The starting design was a 64-residue minibinder with three helices, and its target was a response regulator from Rhodobacterales. It had no well-defined position on the target, so no contacts could be assigned to it. All structures and changes in binding described here were predicted by computation rather than measured.

Target sequence: MRQKILILEDSTLLAMLIEDTLEMAGYDDYILCKSEQAALAAITTEKPTFALLDFNLGDNLNSLRVAKALRDNAVPFFFLTGYSENLGIIPENLGEVRIVNKPFKTADLANLIKQQLSAPDASEDNG

Starting design: SPSIEEIVEEVIEYLLSEKKVNPNFEKVKEEELEVFMELLRRRGVSEEEAERLREYVLEVVERN

This is the structural model for those sequences.
Amino acid sequence: MRQKILILEDSTLLAMLIEDTLEMAGYDDYILCKSEQAALAAITTEKPTFALLDFNLGDNLNSLRVAKALRDNAVPFFFLTGYSENLGIIPENLGEVRIVNKPFKTADLANLIKQQLSAPDASEDNG
Amino acid sequence: SPSIEEIVEEVIEYLLSEKKVNPNFEKVKEEELEVFMELLRRRGVSEEEAERLREYVLEVVERN
């Protein structure tokens, strides 16, 4: 299955690290979105098959609206979270959600992504 | 792939932008600098040179 991976991240540096991680995992088709609006548009226009969402988008915004849109389109995703983020606001109706803490080692994230995308019956699916 | 210079410029721009608006700036700075150091390591920058670049970034951000 060819993967098209949506990255929602407003930090250029973290986006670079995520791109390195995806290339290490063997995925070279990805779309960087730096805003909620860009990510919502890309879900419909680019039809990603997986996503990595920075949970905090700055200015007290989070990526929960994008996560809901991905779930509504049956697209699995991971949240990337910072040290002190309040994860209690993640709605239960998103189901089981994989959360990856920042900072992360690229090898570890690459392995998680490969496990998620290589195991179509994985119980860790967000949807 | 971005050059080391581009990585340095991007981290400075991002941190200065966050410094103006983010009440949790010190935490954002710590997290971004860890990403910065990992990016430098992946580009083959020695730990010594990476630490010098980190100190340069901090000095620019703190001064402005």

Each step mutated the parent, the best design up to that point, and was judged against it.

## Step 1: L39I

L39I, in the binder's second helix, had a negative predicted effect. Isoleucine kept the side chain's size and hydrophobicity but moved its branch next to the backbone. Neither version docked reliably, so contacts could not explain the difference, and the starting design remained the parent.

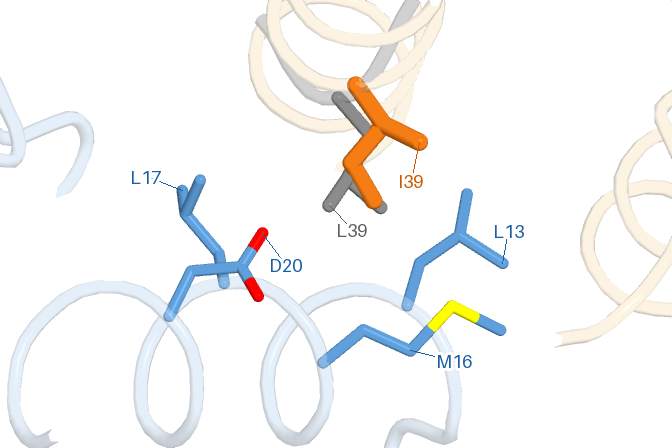
L39I near target L13, M16, L17 and D20, with the old side chain in gray, the new one in orange and target residues in blue. Each close-up shows one of several predicted models, with close polar atoms joined by dashes; the description keeps to bonds found in a majority of the models.

## Step 2: V11L+E32R

The predicted effect of V11L+E32R was negative. The pair lengthened a hydrophobic side chain in helix 1 and reversed a charge in helix 2. The binder's placement stayed uncertain, and both mutations were dropped.

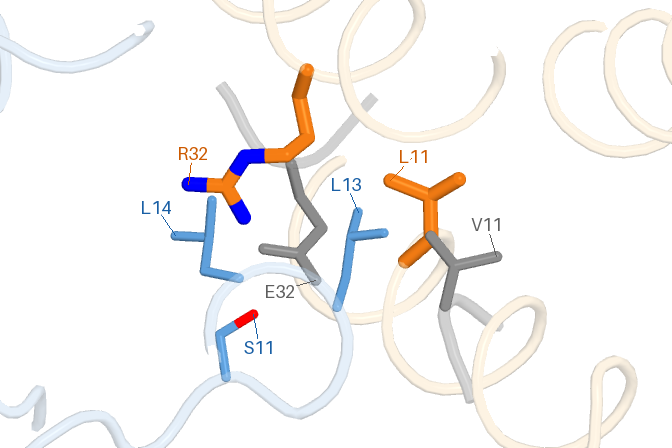
V11L+E32R with target S11, L13 and L14.

## Step 3: R42K

R42K, in helix 2, was predicted to have a negative effect and was discarded. Lysine keeps arginine's charge but offers fewer hydrogen bonds. Without a settled pose, there was no telling whether that mattered.

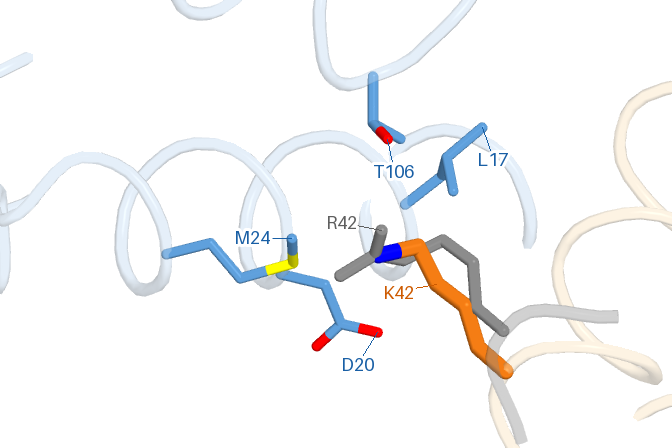
R42K with target L17, D20, M24 and T106.

## Step 4: F36V+E38Q

For F36V+E38Q, the prediction was negative. Helix 2 lost an aromatic ring and an acidic charge, and no dependable interface appeared. The parent was retained.

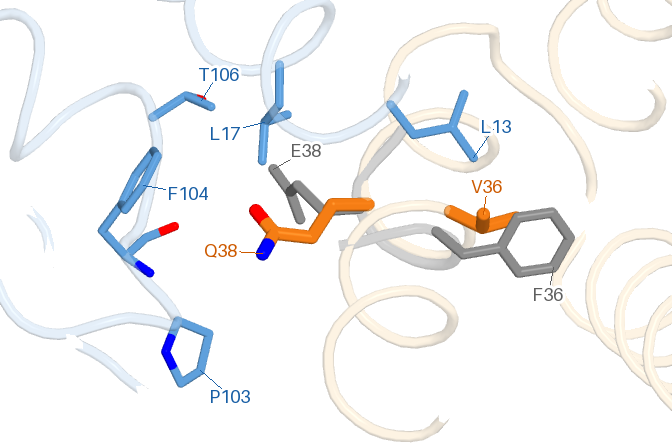
F36V+E38Q with target L13, L17, P103, F104 and T106.

## Step 5: E10R

E10R had a negative predicted effect and was not kept. It exchanged one long, charged side chain in helix 1 for another of opposite sign, leaving the binding mode unresolved.

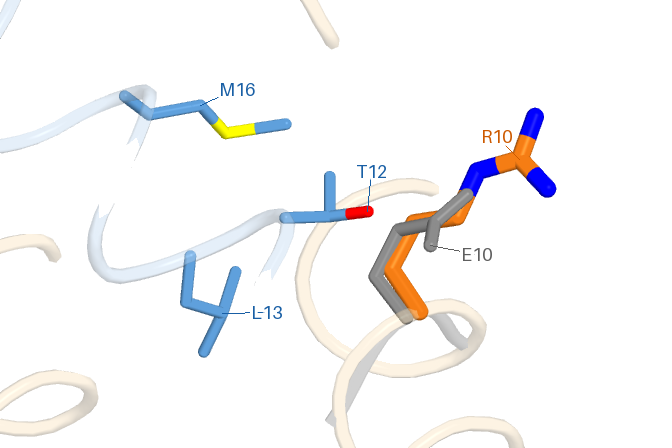
E10R with target T12, L13 and M16.

## Step 6: E31D+E34P

The prediction for E31D+E34P was negative, and the pair was set aside. Aspartate favors helices less than glutamate does, and proline cannot donate a backbone hydrogen bond. Helix 2 may therefore have suffered, though there were no reliable contacts to examine.

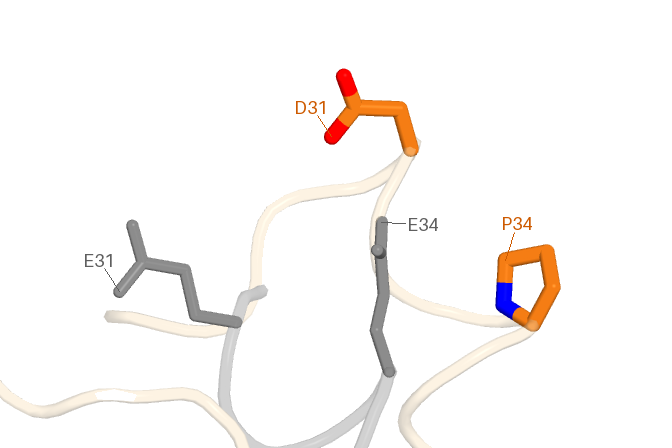
E31D+E34P, with the old binder laid onto the new pose and no target residue close enough to draw.

## Step 7: K27E+E32L

K27E+E32L came out negative in the prediction. It reversed one charge in helix 2 and replaced another with a branched hydrocarbon. The binder still lacked a definite site, and the parent stood.

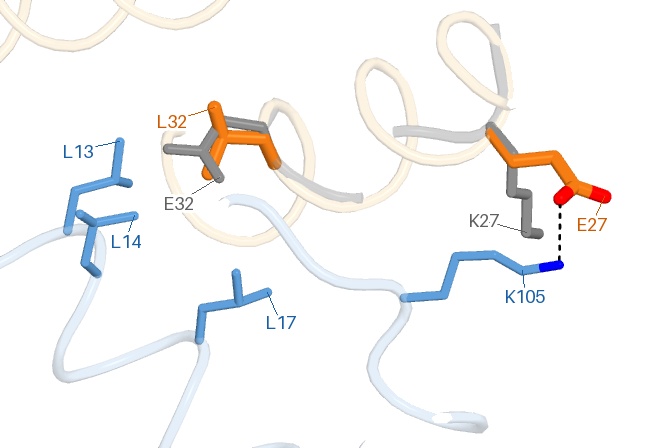
K27E+E32L with target L13, L14, L17 and K105, the old binder laid onto the new pose.

## Step 8: R43H

With R43H, the predicted effect was negative. A long cation in helix 2 became a shorter, mostly neutral ring. Docking was too uncertain to supply a reason, and arginine stayed.

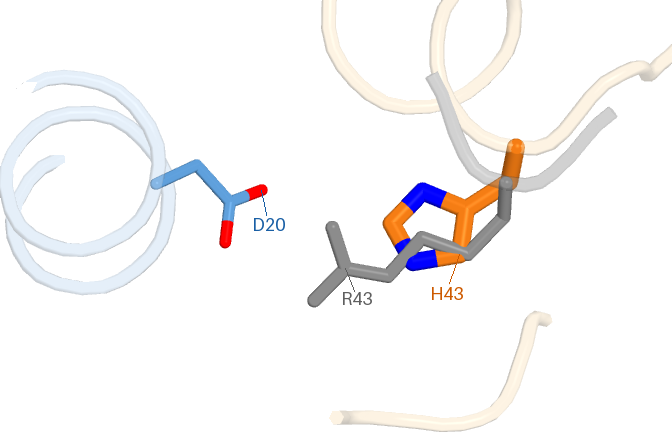
R43H with target D20.

## Step 9: L39I+R42Q

L39I+R42Q gave a negative predicted effect. It combined the isoleucine from step 1 with the removal of a charge one helical turn away. No convincing pose emerged, and neither mutation was carried forward.

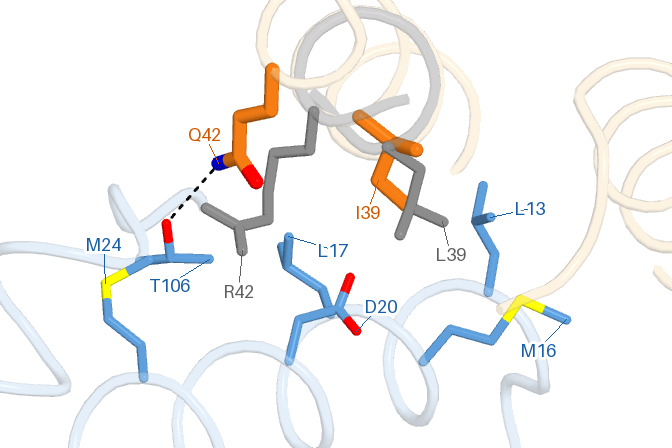
L39I+R42Q with target L13, M16, L17, D20, M24 and T106.

## Step 10: E32M+E51Q

The predicted effect of E32M+E51Q was positive, and this variant became the parent. The binder now had a defined position, with its M32, in helix 2, resting against target L13 and P103. Its Q51, in helix 3, made no consistent contact.

Methionine suits such a nonpolar patch, which offers a charged side chain no partner. M32 was thus the likelier contributor, although the two mutations were never separated. Leucine at this position had not helped in step 7, so either methionine's flexible reach or the accompanying mutations may have made the difference.

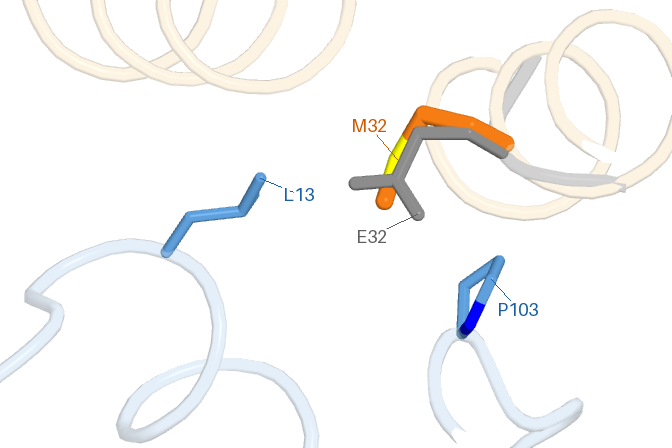
E32M with target L13 and P103, the old binder laid onto the new pose.

## Step 11: E31I

E31I was predicted to have a positive effect and was kept. In helix 2, the glutamate had only grazed target P103, whereas isoleucine lay against both P103 and Y83. Covering these two rings with hydrocarbon instead of an acidic group probably accounted for the gain. Nearby, binder V28 picked up contact with target Y83, while binder N22 lost its own.

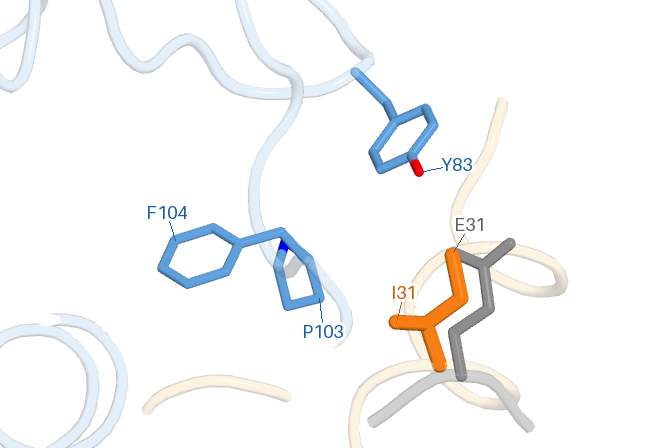
E31I with target Y83, P103 and F104.

## Step 12: V28Y+I31Y

V28Y+I31Y had a strongly negative predicted effect and was rejected. In the parent, both helix 2 residues had fitted against target Y83 and P103. With two tyrosines, the binder no longer held a clear position. The rings may have been too bulky for the space they shared, but either one could have been responsible.

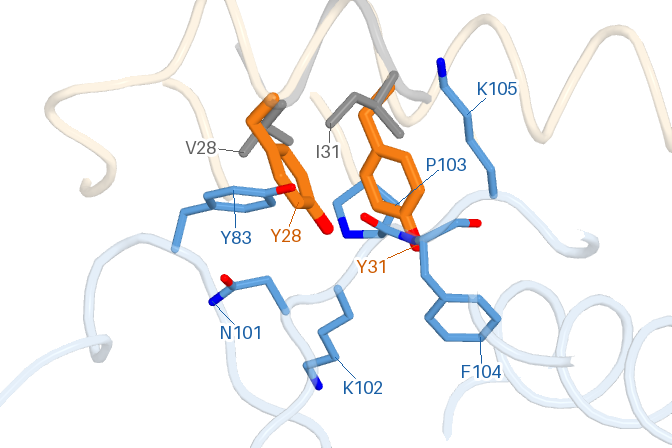
V28Y+I31Y with target Y83, K102, P103 and F104, the variant laid onto the earlier design's pose.

## Step 13: V8T+N24M

For V8T+N24M, the prediction was positive, making it the new parent. Position 8, in helix 1, had no lasting target contact before or after. In the loop following that helix, binder N24 had only brushed target Y83, and methionine now settled against it. Methionine's long, sulfur-containing side chain pairs well with aromatic rings, a plausible source of the gain, though it was not tested alone.

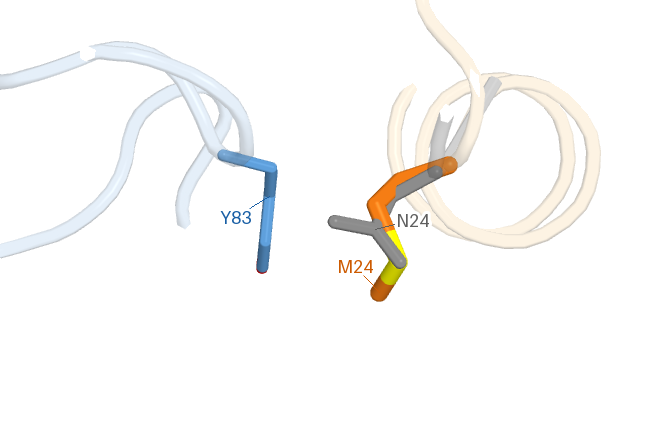
N24M with target Y83.

## Step 14: E18Q

E18Q was essentially neutral in the prediction, so the parent was unchanged. Neither glutamate nor glutamine at this helix 1 position engaged the target consistently, which may be why removing the charge mattered so little.

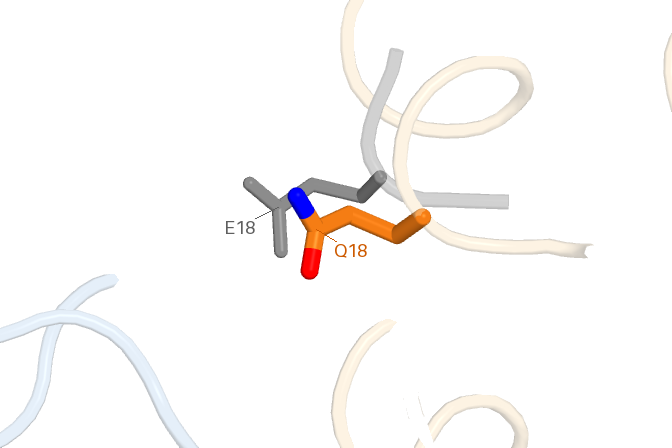
E18Q, with no target residue close enough to draw.

## Step 15: E10M+V28I

The predicted effect of E10M+V28I was strongly positive, and both mutations were carried forward. In helix 1, E10 had leaned on target L13, and methionine extended that contact to T12. In helix 2, isoleucine kept valine's partners, target Y83 and P103, while adding one carbon. Binder N22 also gained a hydrogen bond to the backbone of target Y83.

Both mutations plausibly improved the nonpolar fit, one by shedding a charge and the other by filling a little more space. Their shares of the gain could not be separated.

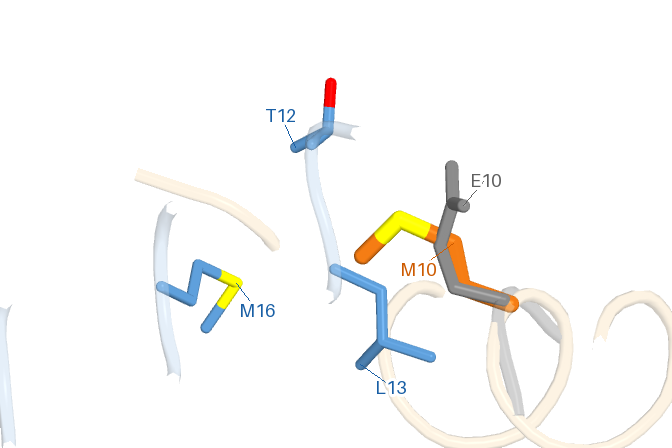
E10M with target T12, L13 and M16.

## Step 16: N22M+E38T

N22M+E38T produced a large negative predicted effect, and the parent was retained. In the binder's loop, N22 had hydrogen-bonded to the backbone of target Y83, whereas methionine merely skimmed target S84. In helix 2, E38 had been in marginal contact with target T106, and threonine was similarly marginal with target M24 and T106.

Losing the asparagine's hydrogen bond was the more evident cost. Threonine is also a poorer helix former than glutamate, however, and may have contributed.

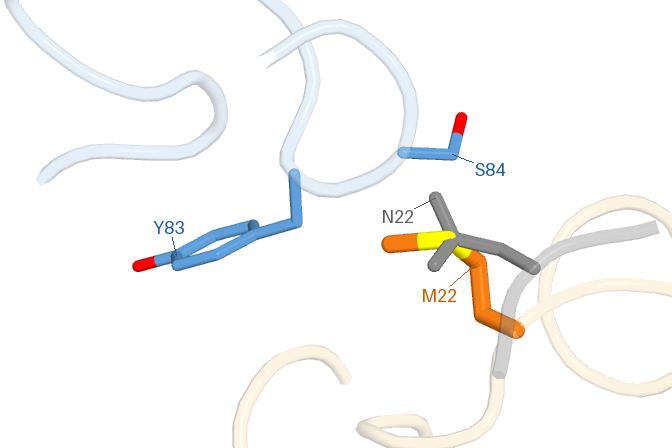
N22M with target Y83 and S84.

## Step 17: M10V

On its own, M10V had a strongly negative predicted effect and was discarded. Valine still met target L13 but no longer reached T12, and binder N22 lost its hydrogen bond to the backbone of target Y83. The short, branched side chain may have let the binder shift, with consequences beyond helix 1. Since the long but charged glutamate and arginine had not been favored either, position 10 appeared to need both reach and nonpolar character.

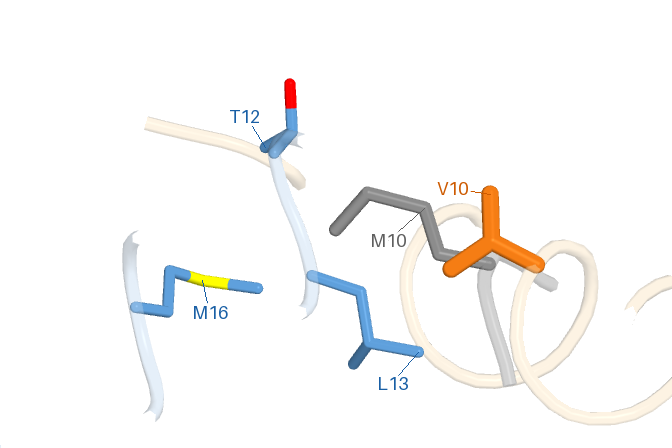
M10V with target T12, L13 and M16.

## The final design

The best design was the one from step 15, carrying V8T+E10M+N24M+V28I+E31I+E32M+E51Q. Its predicted binding was far better than that of the starting design, and its interface was modelled with confidence.

Final sequence: SPSIEEITEMVIEYLLSEKKVNPMFEKIKEIMLEVFMELLRRRGVSEEEAQRLREYVLEVVERN

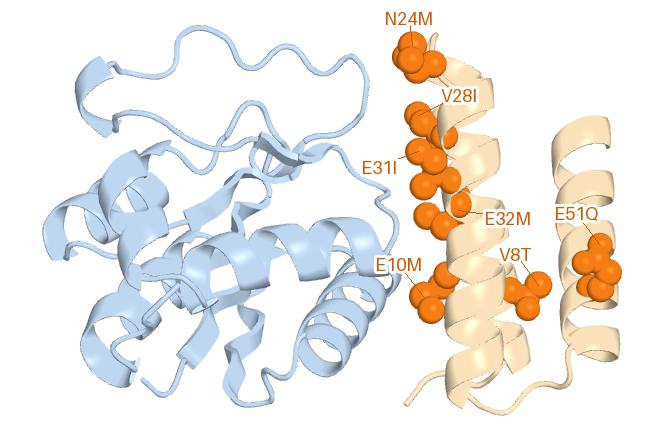
The whole final complex, with the target in pale blue, the binder in pale orange and side chains that differ from the start as orange spheres.

## What this target wants from a binder

The predictions favored nonpolar coverage of two neighboring regions. The first was the target helix bearing T12, L13, L14, M16 and L17. Binder M10, V11, Y14 and M32 gathered around L13, while binder P2 and I7 covered M16 and binder V35 met L17. Position 10 did best with a long, flexible, uncharged side chain, and methionine was also the preferred residue at 32.

The second region comprised the target loops bearing Y83 and P103. Binder I28 and I31 spanned both residues, with binder M24 and K27 also against Y83. Medium-sized aliphatic side chains were favored at 28 and 31, and methionine appeared to suit 24.

Polar contacts completed the modelled interface. Binder N22 hydrogen-bonded to the backbone of target Y83, binder E34 formed a salt bridge with target K105, and binder R42 and R43 paired with target D20. These seem worth preserving, although the mutations at 34, 42 and 43 were tried only before the binder had a defined pose.

The predictions argued against charged residues at 10, 31 and 32, a short side chain at 10, and tyrosines at 28 and 31 together. They also suggested caution about trading a hydrogen-bonding residue such as N22 for more hydrophobic bulk.